Researcher: The target is an antibiotic biosynthesis monooxygenase from an unclassified Herbaspirillum.

Target sequence: MSSSSASSTSAVVFRVDKFVVPAASLDAFITRLRYVHAILVDLPGSVQRHILSQIGGDGEFNVVTFLEWADIDAMTAAVTHVQKRFAEDGFDPKKMVADLGIRADQGFYQKA

Starting nanobody: EVQLVESGGGLVQAGGSLRLSCVASGIITNKNFLAWYRQPPGNERDWVATIIGGHELYADSVKGRFTVSRDNAKNTLYLQMNSLEPEDTATYYCWDVQRNIWGQGTLVTVSS

Co-folded model of the target and the binder:
């Protein structure tokens, strides 16, 4: 029985990124997000993926991405995988965000 | 822009110990998603350890031998490496995951 070690690394984790996306940039950004999420769907430990558009409320973020991973190991591996894929494609996500005028708030969460 | 600088690498005999440091030019806290990777000669970068919040994660090959830690007052990430083996020979990098910033690396050579 693997007790404490499995317990500390097996808890689900979430990456929740929130964006302020200018209207002119929405289509390009959502298209890129869908491409990235298509890469993620087949990765080990990918549990949920959502691209959310604001439909109301006073919050400033009009786009939110919500990713659930089986554990921190899975999330860490996915970041490495995606970064390698972006390098192979010659894609610079910082440049895209800057060029499109997007502001991002990136966060990592666990259940309280 | 945050910069990361690794140090503490060198030549050590098998069974020995080394402590690597990664100094950030900006403030780091328990909310930073920080990792150690290593690149053995002629190979791809492999994940070694991650620290985020109160969670420390390790690759199976280093569990029980390596410890990741953080000193927020010094903006420094550490990797304590004990019971070193020749297979641990690599250039070690620290990575700020959410900012996508890598250090330049520090070489560790473990001789038999």

Modeller: Every effect described here rests on how a structure prediction model rates the interface, so structures and outcomes alike are computed, not measured.

Researcher: What does H55Y do? In the binder's CDR2, His55 rests against target Ile72 and hydrogen bonds to target Gln110.

Modeller: The mutant scores about level with the starting design, which remains the template. Tyr55 keeps the hydrogen bond and leans on Gln110 instead of Ile72, so one polar ring seems able to stand in for another.

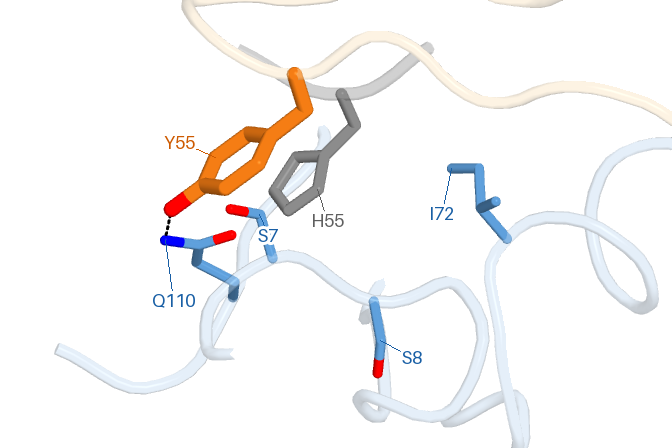
H55Y near target Ile72 and Gln110, with the old side chain gray, the new one orange and target residues blue. Dashes in these pictures mark polar contacts in a single prediction; some don't hold up in repeat predictions, and the text doesn't count them.

Researcher: In CDR3, binder Val97 touches Val79 on a target helix. What about V97P?

Modeller: Predicted affinity is lower, and the binder cannot be placed reliably. Proline restricts the backbone and removes its amide hydrogen, which may distort the loop.

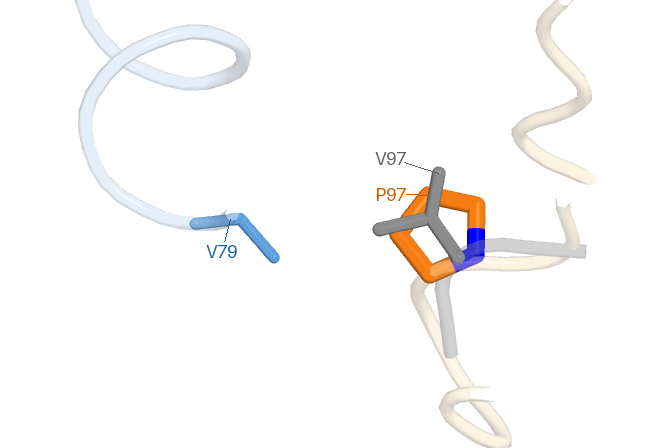
V97P beside target Val79.

Researcher: And F33V? The binder's Phe33, in CDR1, lies against target Met75, Thr76 and Phe108.

Modeller: It scores far below the template. No dependable pose emerges, but valine is probably too short to cover the largely nonpolar patch that the ring spans.

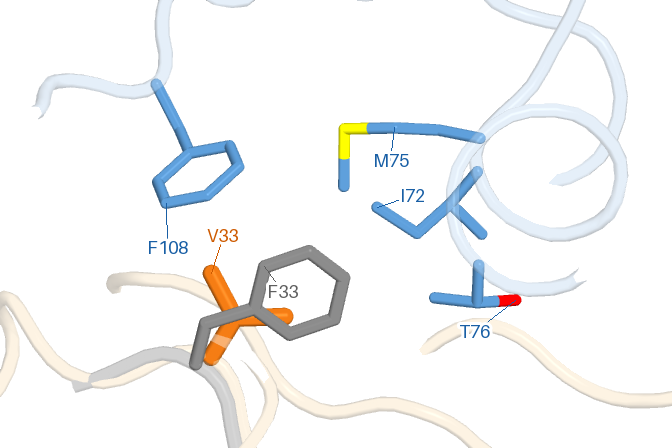
F33V with target Met75, Thr76 and Phe108.

Researcher: Back at binder His55, next to target Ile72 and Gln110, how does H55R fare?

Modeller: The mutation is computed to be unfavorable, and the binding geometry becomes uncertain. Since tyrosine is tolerated, this site may prefer a ring to a long, flexible, charged chain.

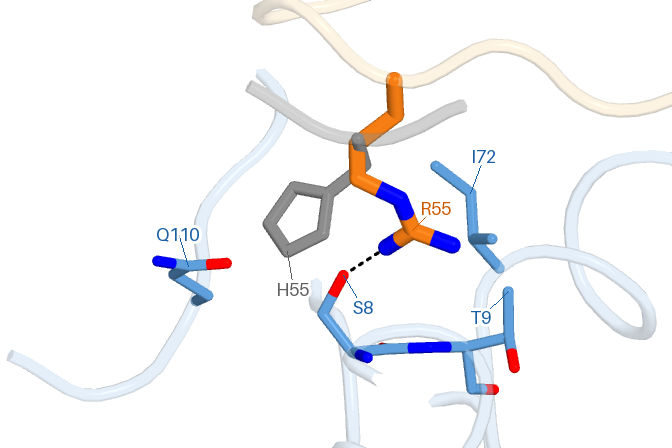
H55R with target Thr9, Ile72 and Gln110.

Researcher: Binder Gln98, in CDR3, contacts target Phe108. What happens with Q98M?

Modeller: Predicted affinity is higher, and this mutant becomes the template. Met98 reaches Arg15, Gln106 and Phe108 on the target's strands. The pose shifts: binder Trp95 trades target Val79 for Thr80, and the backbone of binder Val97 hydrogen bonds to target Gln83. A nonpolar chain of similar length likely suits the Phe108 ring and its neighbors' hydrocarbon stems better than an amide does.

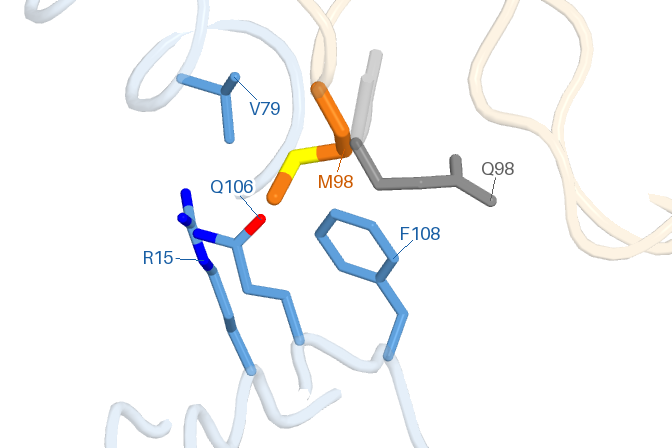
Q98M with target Arg15, Gln106 and Phe108.

Researcher: Further along CDR3, Asn100 now sits against target Gln83. What is the effect of N100W?

Modeller: It scores above the template and is carried forward. Trp100 touches target Gln83, Phe86 and Pro93, and its broad ring plausibly buries nonpolar surface beyond asparagine's reach. The binder moves again, bringing its Trp47 and Thr50 against target Thr76 and its Trp102 against Gln83. Some contacts disappear, including the backbone hydrogen bond from binder Val97.

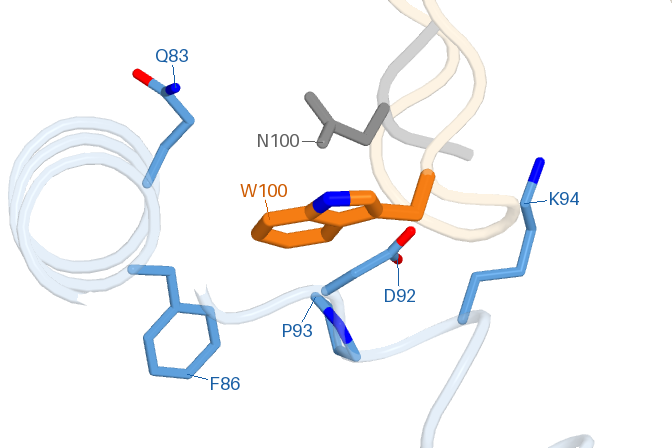
N100W with target Gln83, Phe86 and Pro93.

Researcher: Binder Val97 still contacts target Val79. How does V97F compare?

Modeller: This change is computed to be favorable and joins the template. Phe97 keeps Val79 and adds target Arg15 and Phe108, apparently filling space between helix and strands. Binder Met98 gives up Arg15, while framework Tyr37 gains packing and a hydrogen bond with target Gln83.

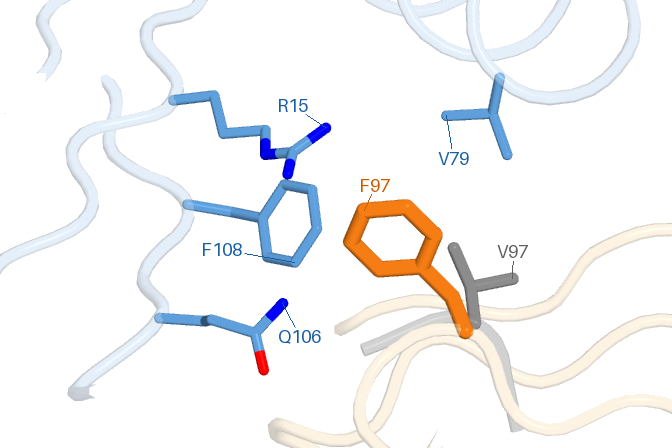
V97F with target Arg15, Val79 and Phe108.

Researcher: With that Phe97 among target Arg15, Val79 and Phe108, what does F97W do?

Modeller: Predicted affinity is much lower. Trp97 touches target Val79 and Gln83 but no longer Arg15 or Phe108. Binder Trp95 also loses target Val79, and binder Met98 loses target Gln106. The larger ring probably cannot fit where phenylalanine does and disturbs its neighbors.

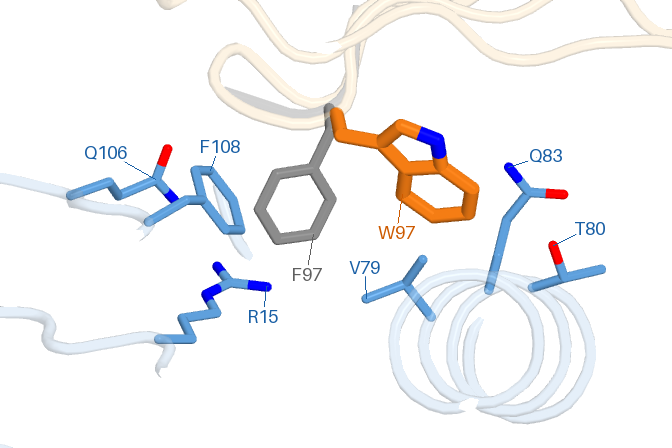
F97W with target Arg15, Val79, Gln83 and Phe108.

Researcher: What about W100M, replacing the binder's ring that meets target Gln83, Phe86 and Pro93?

Modeller: The mutant scores far below the template. Met100 retains only Pro93, and the pose shifts, separating binder Tyr37 from its packing against Gln83 and binder Leu57 from target Thr76. Being nonpolar seems insufficient here without a wide, flat surface.

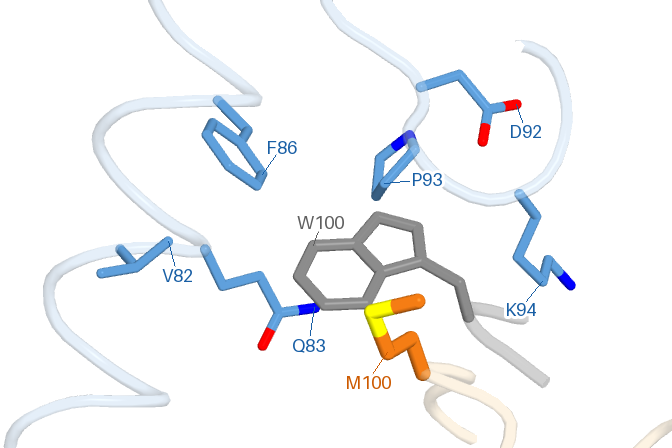
W100M with target Gln83, Phe86 and Pro93.

Researcher: Binder Ile52, in CDR2, only grazes target Ile72 and Phe108. How does I52D fare?

Modeller: It is computed to be strongly unfavorable, with no trustworthy placement of the binder. Even with so little direct contact, a carboxylate beside these nonpolar residues may lose its surrounding water without finding a partner.

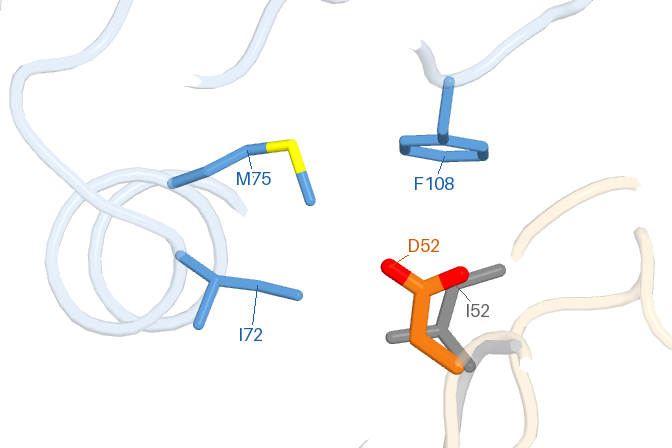
I52D laid onto the template's pose, with target Ile72, Met75 and Phe108.

Researcher: In CDR3, binder Arg99 makes only glancing contact with target Lys94. What does R99D give?

Modeller: Predicted affinity is lower. Asp99 also just brushes Lys94, forming no salt bridge despite the opposite charges. The backbone of binder Met98 gains a hydrogen bond to target Gln106, but binder Tyr37 loses its bond to target Gln83, and binder Trp95 and Phe97 lose some packing. The cost may therefore be indirect.

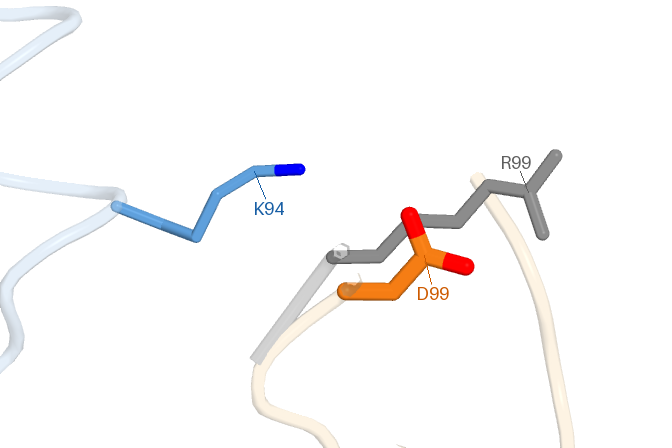
R99D with target Lys94.

Researcher: And L57Q? The binder's Leu57, in CDR2, lies on target Ile72 and Thr76.

Modeller: That scores far below the template. Gln57 hydrogen bonds to target Thr76 and to the side chain and backbone of target Asp73, but it leaves Ile72. Binder Trp47 loses Thr76, and binder Tyr37 loses its bond to target Gln83. The new hydrogen bonds probably just replace ones to water, which would not repay the lost packing.

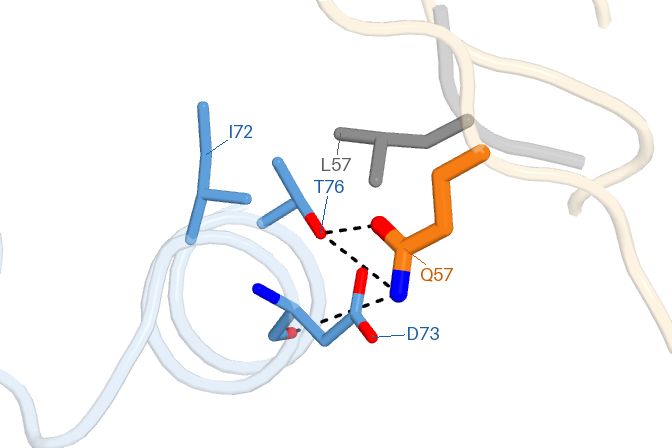
L57Q with target Ile72, Asp73 and Thr76.

Researcher: Returning to binder Ile52, at the fringe of target Ile72 and Phe108, what happens with I52R?

Modeller: Predicted affinity is much lower, and the complex has no reliable pose. Together with the aspartate result, this suggests that the site tolerates neither charge, though arginine's bulk may also matter.

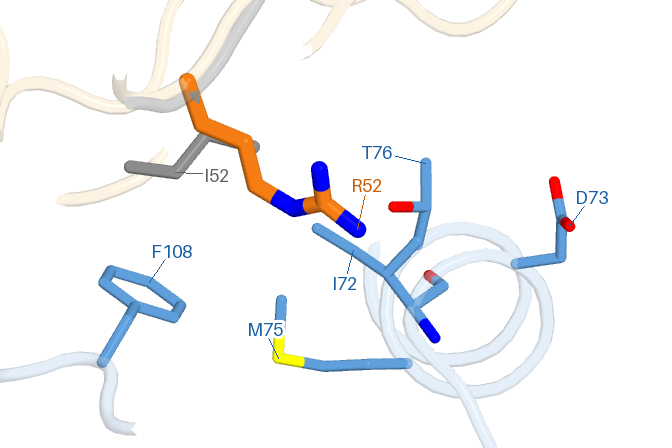
I52R laid onto the template's pose, with target Ile72, Asp73 and Phe108.

Researcher: How about I52M, at that same light contact with target Ile72 and Phe108?

Modeller: It is computed to be roughly neutral, so the template keeps isoleucine. Met52 settles against Phe108, consistent with a position that needs nonpolar character more than an exact shape.

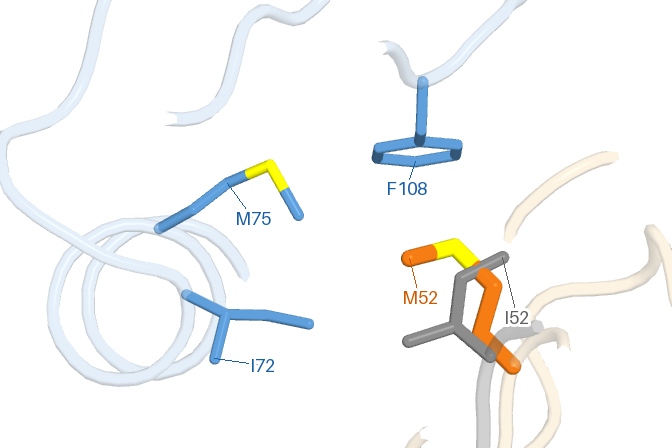
I52M with target Ile72, Met75 and Phe108.

Researcher: What does R99S do, given that binder Arg99 scarcely reaches target Lys94?

Modeller: It scores far below the template. Ser99 likewise hardly meets Lys94. Elsewhere, binder Phe33 trades target Val79 for Met75, and binder Thr50 and Leu57 come off target Thr76. The contacts at position 99 do not explain the loss, nor does charge alone, since aspartate costs less. Arginine may help support the loop's shape.

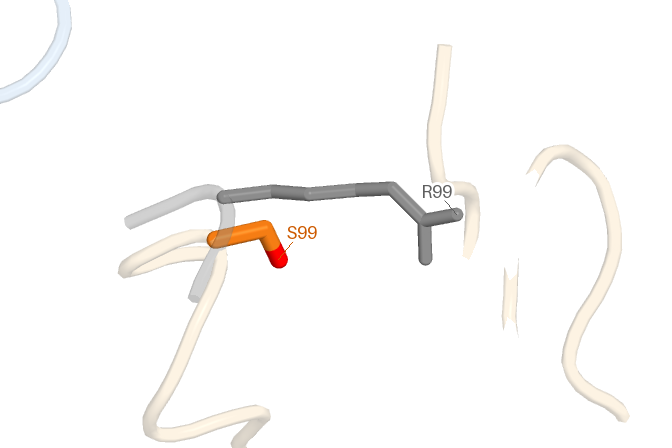
R99S, with no target residue close enough to be drawn.

Researcher: Binder Phe33 now rests on target Val79 and Phe108. What is the effect of F33Y?

Modeller: Predicted affinity is higher, and the mutant becomes the template. Tyr33 touches the same residues, preserving the ring that valine lacks. No new hydrogen bond to the target appears, so the contacts leave the gain unexplained.

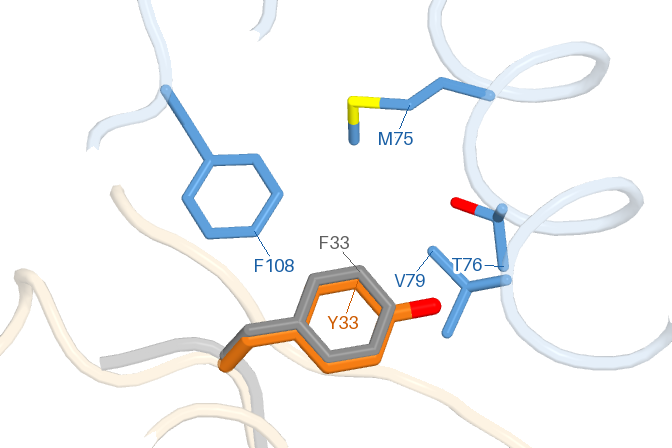
F33Y with target Met75, Thr76, Val79 and Phe108.

Researcher: And W100Q, where binder Trp100 covers target Gln83, Phe86 and Pro93?

Modeller: The mutation is computed to be unfavorable. Gln100 leaves those residues for target Lys94, binder Tyr37 loses target Gln83, and binder Glu44 approaches the like-charged target Glu88. As with asparagine and methionine, the likely problem is a side chain too small to span the patch.

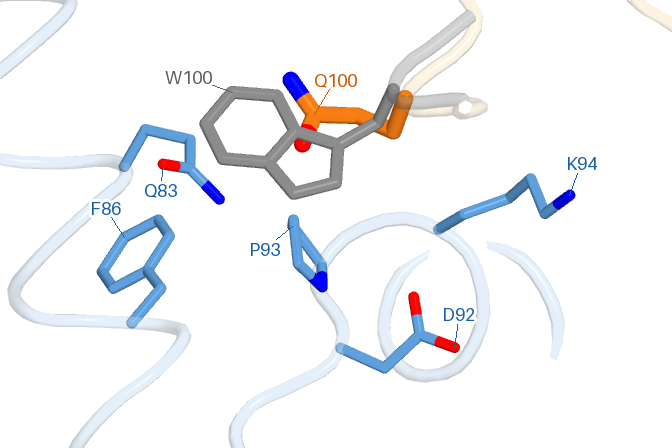
W100Q with target Gln83, Phe86, Pro93 and Lys94.

Researcher: Which design comes out best overall?

Modeller: The one carrying F33Y, V97F, Q98M and N100W. It scores far above the starting nanobody, and its interface is predicted with confidence.

Final sequence: EVQLVESGGGLVQAGGSLRLSCVASGIITNKNYLAWYRQPPGNERDWVATIIGGHELYADSVKGRFTVSRDNAKNTLYLQMNSLEPEDTATYYCWDFMRWIWGQGTLVTVSS

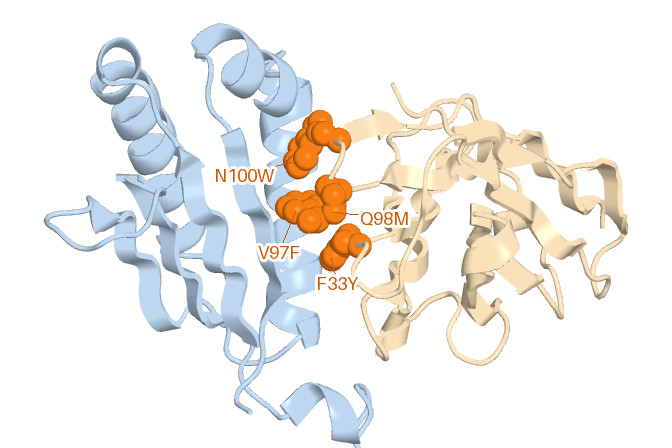
The whole final complex, with the target pale blue, the binder pale orange and the side chains that differ from the start as orange spheres.

Researcher: What does this target want from a binder?

Modeller: The predictions favor aromatic and nonpolar side chains, sized to their sites. In CDR3, that means phenylalanine at 97 to bridge target Val79, Arg15 and Phe108, methionine at 98 against target Gln106 and Phe108, and tryptophan at 100 across target Gln83, Phe86 and Pro93. In CDR1, they favor a ring at 33, preferably tyrosine. CDR2 does best with isoleucine or methionine at 52, histidine or tyrosine at 55, and leucine at 57.

Binder Tyr37 hydrogen bonds to target Thr80 and Gln83, and binder Trp47, Thr50, Trp95 and Trp102 line the same helical face, though no mutant tests these positions.

The predictions disfavor charge at binder position 52, arginine at 55, glutamine at 57, proline or tryptophan at 97, and smaller, nonaromatic side chains at 33 or 100. They also favor keeping binder Arg99 over aspartate or serine, even though it has almost no contact with the target.